User: The target is the thiamine biosynthesis protein ThiS, from the Bacteroidota/Chlorobiota group.

Target sequence: MTMQITLNNRTELIDFEVLSLNQLIAYKNFTFKFLVTKVNHQLVKKDERDQVLVKDGDHVEVLHLISGG

Starting minibinder: DVYMKLVRLAQNLFRLLEAGRMSPQQALNEKALFLRQVRQLYRTEGKEKMSPDERAMADEIISQIKDMADEYARAHQ

Computed backbone of the complex, before any changes:
């Protein structure tokens, strides 16, 4: 049972039909603490990530604020 | 640019927090200095020069770094 999403401009096949944004972050092993996230072009605040669900066809961005180094 | 300057201010504070060498009071002082620097940046260069998307991201960045500084201070007594 899977979903297909766009994550950081790449197509991803995820082994779940739905995840919260925080569950998706954990599934993809994004370990950086300083992130800005969007689902379907809408900013999702850090304290909202447990409530916002990602499902088949969604567009997700996970932006690392501390890059390089 | 205003957004990029804000991001750099937040990155600088994050690096200080990540290094873990500050006392709780020093971290709270750095948080206060960061917030003052953001206000001065907005006053001198204009918050309106950011797009609506950039303003939303800037507000979230500020919220996250404030929370990180507060968590640091609590964790280090």
């Amino acid at each position: 049972m899977t979903m297909q999403i766009t994550l950081n401009n790449r197509t991803e096949l995820i082994d779940f039909e739905v995840l919260s944004l925080n569950q998706l972050i954990a599934y993809k092993n994004f370990t950086f603490k300083f992130l800005v996230t969007k689902v379907n072009h809408q900013l999702v605040k850090k304290d909202e990530r447990d409530q916002v669900l990602v499902k088949d066809g969604d567009h997700v961005e996970v932006l690392h604020l501390i890059s390089g180094g | 640019d205003v957004y990029m300057k804000l991001v750099r201010l937040a990155q600088n504070l994050f690096r200080l927090l990540e290094a873990g060498r500050m006392s709780p009071q020093q971290a709270l002082n750095e948080k206060a200095l960061f917030l003052r620097q953001v206000r001065q940046l907005y006053r001198t260069e204009g918050k309106e020069k950011m797009s609506p998307d950039e303003r939303a991201m800037a507000d979230e960045i500020i919220s996250q770094i404030k929370d990180m500084a507060d968590e640091y201070a609590r964790a280090h007594q």

Model: All structures and binding outcomes here are computational predictions, and none has been measured.

User: What does the first step, V38I in the binder, do?

Model: Predicted binding is essentially unchanged. Neither valine nor the slightly larger isoleucine makes lasting contact with the target from this spot in helix 2. The starting design remains the parent sequence.

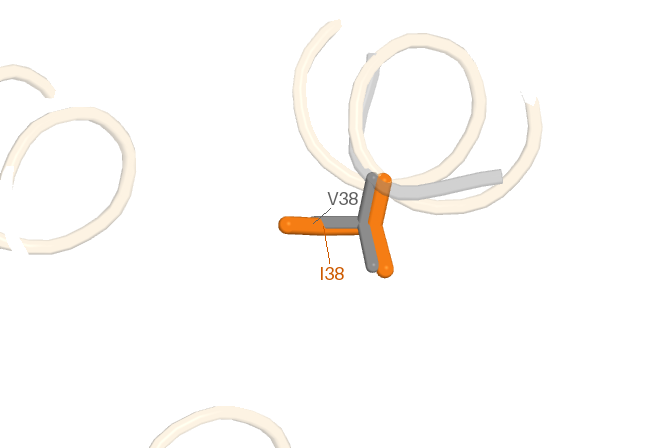
V38I, with no target residue near enough to draw; close-ups show old side chains in gray, new ones in orange and target residues in blue. Each close-up shows one of several predicted models, with close polar atoms joined by dashes; the text follows the consensus of the predictions, so the two can differ.

User: And M57S, in helix 3?

Model: It is expected to reduce affinity. M57 rests against the target's V36 and K38, while the serine variant cannot be placed reliably. Serine is probably too short and polar to cover the valine and the lysine's hydrocarbon stem. M57 stays.

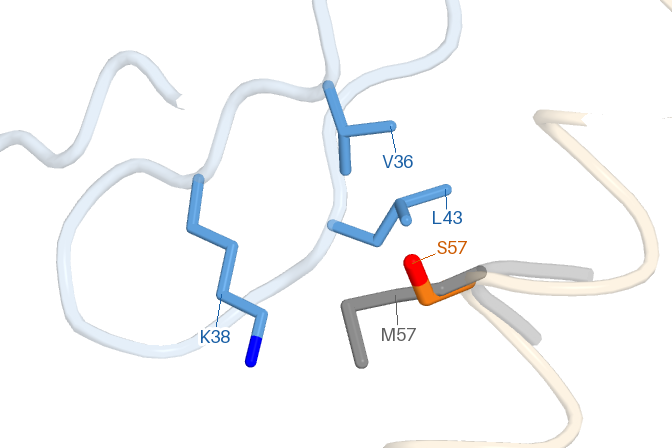
M57S beside the target's V36, K38 and L43.

User: What about F14Y, A56L and M57A together?

Model: The modelled interaction gets weaker, so none is kept. In the parent sequence, F14 in helix 1 lies against the target's F34 and I66, and A56 grazes its L43. The variant's placement is uncertain. Shortening M57 again is a plausible cause, but the other changes could contribute.

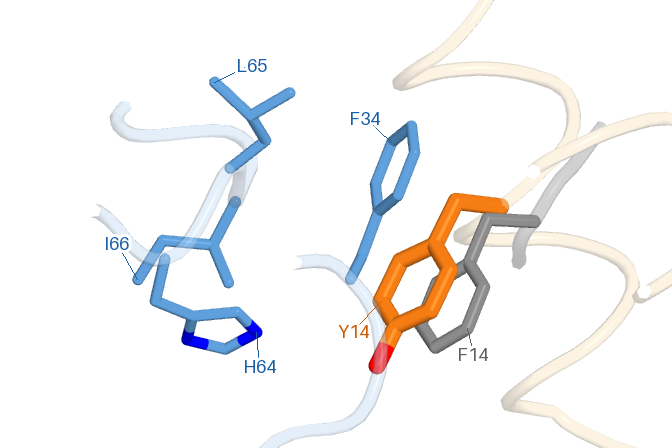
F14Y with the target's F34, H64, L65 and I66.

User: How does Q25K fare?

Model: It is predicted to be beneficial, and the variant becomes the parent sequence. This helix 2 position gains a positive charge, but neither side chain consistently touches the target, so contacts do not explain the gain.

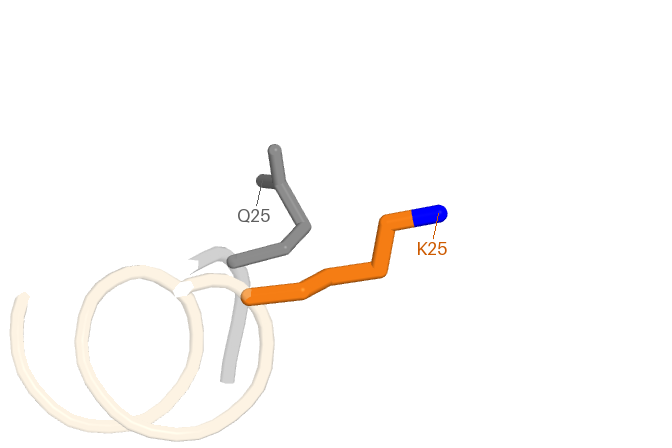
Q25K, with no target residue within drawing range.

User: Next come F14Y, K25Q and A73V. What happens?

Model: Predicted binding is reduced, and the parent sequence stands. F14 now touches the target's K33, F34 and I66, whereas tyrosine retains F34 and I66 but loses K33. Positions 25 and 73 stay clear of the target. Since K25Q undoes the previous gain, the tyrosine cannot be singled out.

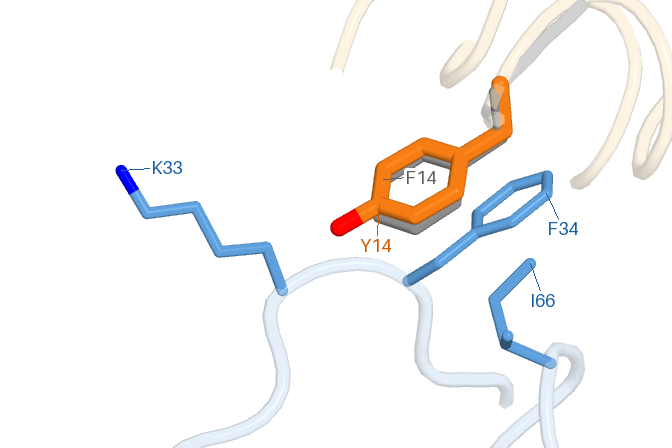
F14Y next to the target's K33, F34 and I66.

User: What follows from Q11N, F14R and M57Q?

Model: Together they are expected to reduce affinity sharply, and are dropped. Q11, in helix 1, hydrogen-bonds to the backbone of the target's L65 and touches its I66, while F14 and M57 supply nonpolar contact. No dependable binding arrangement emerges for the variant. Asparagine may not reach the backbone, and arginine and glutamine may suit those greasy surfaces poorly, but the effects cannot be separated.

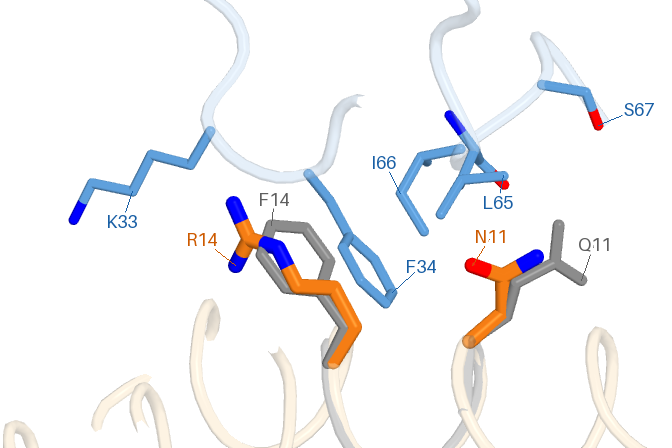
F14R and Q11N, overlaid on the earlier design's pose, with the target's K33, F34, L65, I66 and S67.

User: What is the effect of E30Q?

Model: The modelled interaction gets stronger, and Q30 joins the parent sequence. The change removes a negative charge from helix 2 while keeping a similar shape. Neither residue engages the target, so any benefit is presumably indirect.

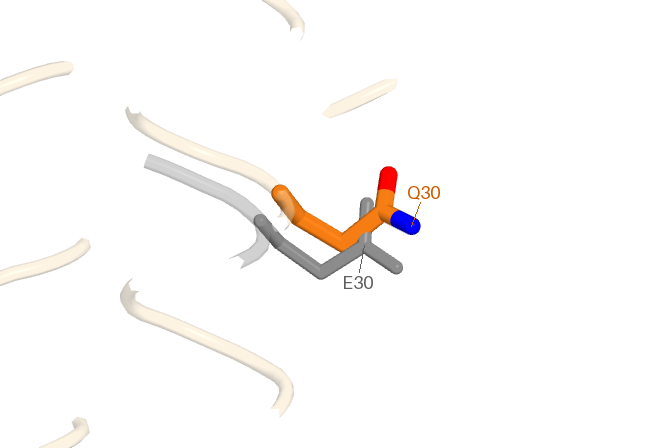
E30Q, with no target residue close enough to show.

User: And V7E with I65Y and M68Q?

Model: That set is predicted to be strongly deleterious and is discarded. The binder's V7 brushes the target's L65, and in helix 3, I65 and M68 lean on the target's F34, with M68 also reaching K33. The variant's position is unresolved. Adding polar groups and bulk around F34 may spoil a nonpolar fit, though no change is tested alone.

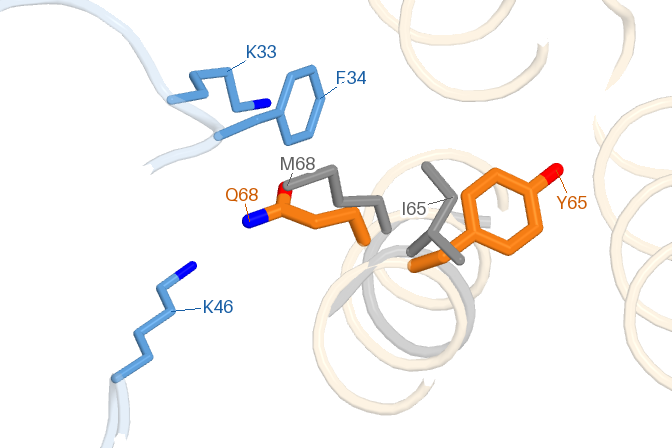
M68Q and I65Y near the target's K33, F34 and K46.

User: What does D53W do?

Model: Predicted binding is greatly reduced, so the aspartate stays. D53, in helix 3, forms a salt bridge with the target's K38, and the tryptophan variant has no trustworthy placement. Tryptophan cannot supply the negative charge, and its large ring may also crowd the site.

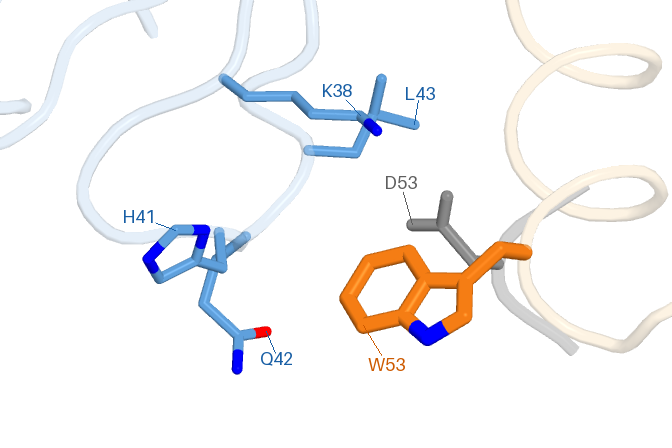
D53W with the target's K38, H41, Q42 and L43.

User: And D53S at the same position?

Model: This is expected to reduce affinity, though less than tryptophan, and is not kept. The salt bridge gives way to a glancing contact with the target's K38. That suggests the charge pairing matters in itself, with tryptophan's bulk adding a further penalty.

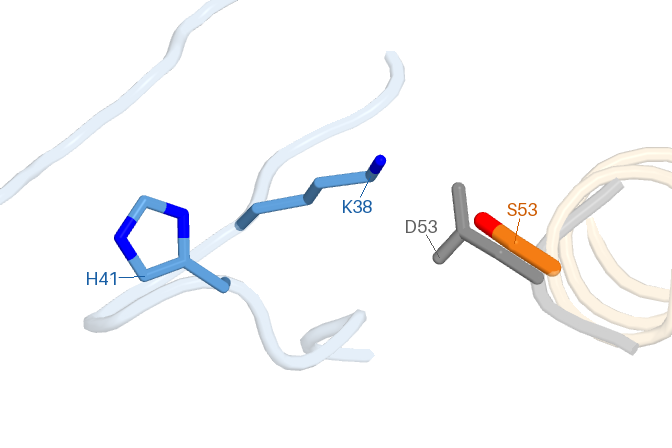
D53S beside the target's K38 and H41.

User: How about F14Q alone?

Model: The modelled interaction gets much weaker. In the current parent sequence, F14 sits against the target's F34, and with glutamine the complex is poorly defined. A polar amide probably cannot replace the contact between aromatic rings. F14 is retained, and this step isolates its importance.

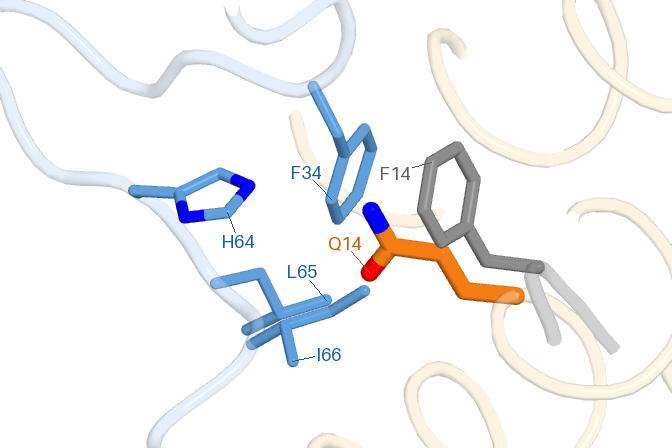
F14Q shown with the target's F34, H64, L65 and I66.

User: What happens with E60R?

Model: It is predicted to be highly deleterious, so E60 remains. From helix 3, the glutamate lies along the target's L43 and K45 and hydrogen-bonds to the backbone of its K46. The arginine variant cannot be positioned with confidence. Arginine likely forfeits that bond, since its side chain donates hydrogen bonds where glutamate accepts them, and it brings positive charge toward lysines.

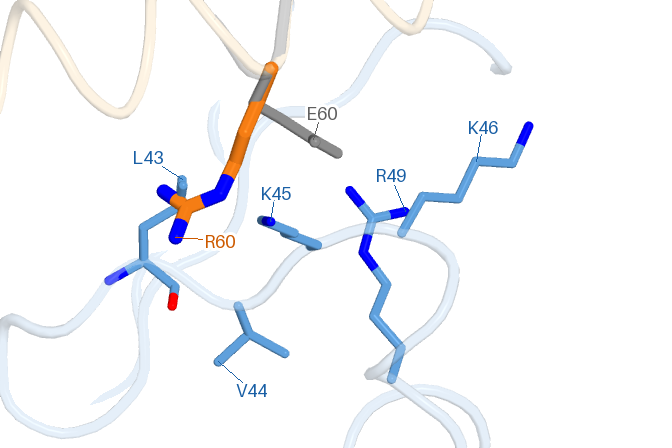
E60R, overlaid on the earlier design's pose, with the target's L43, V44, K45, K46 and R49.

User: What about L6V, K49Q and E54Q?

Model: Predicted binding is improved, and all three enter the parent sequence. They lie in helix 1, a loop and helix 3, respectively, and none holds a contact with the target before or after. The contacts offer no explanation, and the credit belongs to the set.

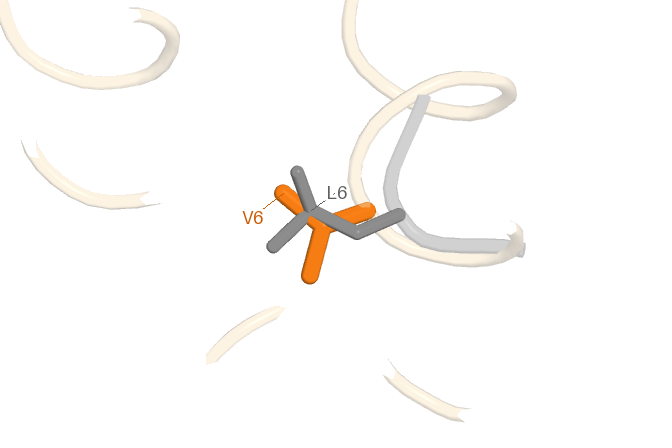
L6V, with no target residue near enough to appear.

User: How do R43K, S63D and R74K fare?

Model: The combination is predicted to be neutral, leaving the parent sequence as it is. The binder's position 43 in helix 2 and positions 63 and 74 in helix 3 have no persistent target contact in either version. Both lysines also preserve the original charge.

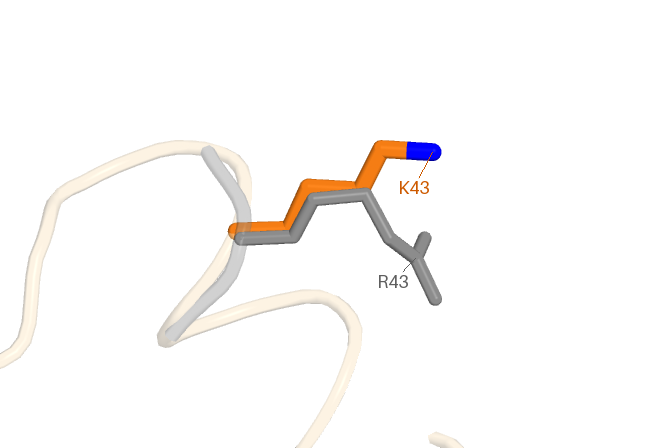
R43K, with no target residue in drawing range.

User: And Q26E, R39E and A75K?

Model: They are expected to reduce affinity and are not carried forward. Positions 26 and 39 in helix 2 and 75 in helix 3 have no regular contact with the target, before or after. The binder becomes more negative overall, which might matter, but contacts do not account for the loss.

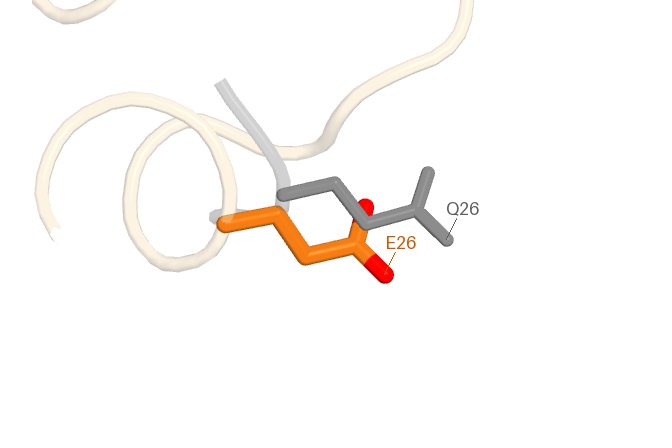
Q26E, with no target residue close enough to draw.

User: What do R8Q, D53E and I61Q do?

Model: Predicted binding falls steeply, and the set is rejected. The binder's R8 has no stable target contact, D53 pairs with the target's K38, and I61 in helix 3 nestles among the target's F34, V36 and L65. The variant has no reliable binding arrangement. A polar glutamine in that hydrophobic patch is a likely cause, although glutamate's extra length could also disturb the salt bridge.

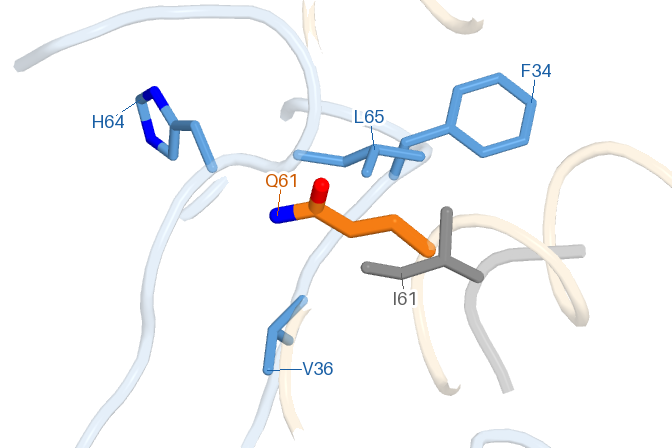
I61Q among the target's F34, V36, H64 and L65.

User: Which design comes out best overall?

Model: The one carrying L6V, Q25K, E30Q, K49Q and E54Q: DVYMKVVRLAQNLFRLLEAGRMSPKQALNQKALFLRQVRQLYRTEGKEQMSPDQRAMADEIISQIKDMADEYARAHQ

Its predicted binding is greatly improved over the start, and its interface is modelled with confidence, although none of the changed residues touches the target consistently. Helix 1's contacts differ somewhat from the start. Q11 now hydrogen-bonds to the backbone of the target's I66 and touches S67, R15 hydrogen-bonds to that same serine, and F14 meets the target's F32 and F34.

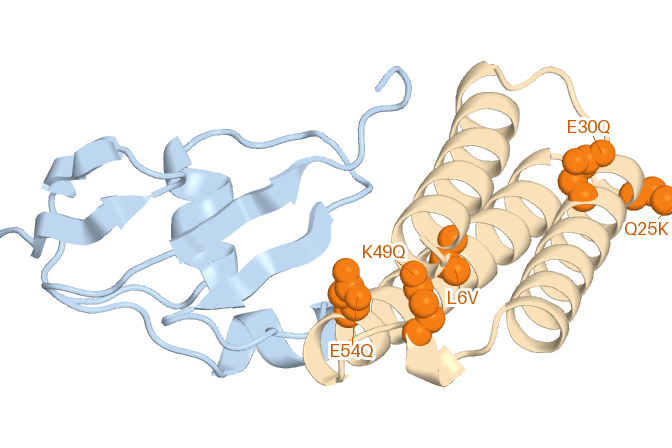
The final complex, with the target in pale blue, the binder in pale orange and side chains that differ from the start as orange spheres.

User: So what does this target want from a binder?

Model: The predictions favor nonpolar cover for the target's F34 and nearby V36 and L65, supplied by the binder's A10, F14, M57, I61, I65 and M68. Single changes support an aromatic ring at 14 and a long hydrophobic side chain at 57. Evidence for 61, 65 and 68 comes from contacts and combined changes, and for 10 from contacts alone.

Around that patch, they favor acidic side chains facing the target's lysines, with D53 pairing with K38 and E60 reaching the K46 backbone beside K45. The binder's Q11, R15 and Q64 add hydrogen bonds, Q64 to the backbone of the target's L35, though none is tested individually.

The predictions argue against polar or shortened replacements in the hydrophobic patch, loss of charge or added bulk at 53, and a positive charge at 60. The modelled gains all come from positions outside the contact surface, but changes there can also be neutral or deleterious, so each needs its own check.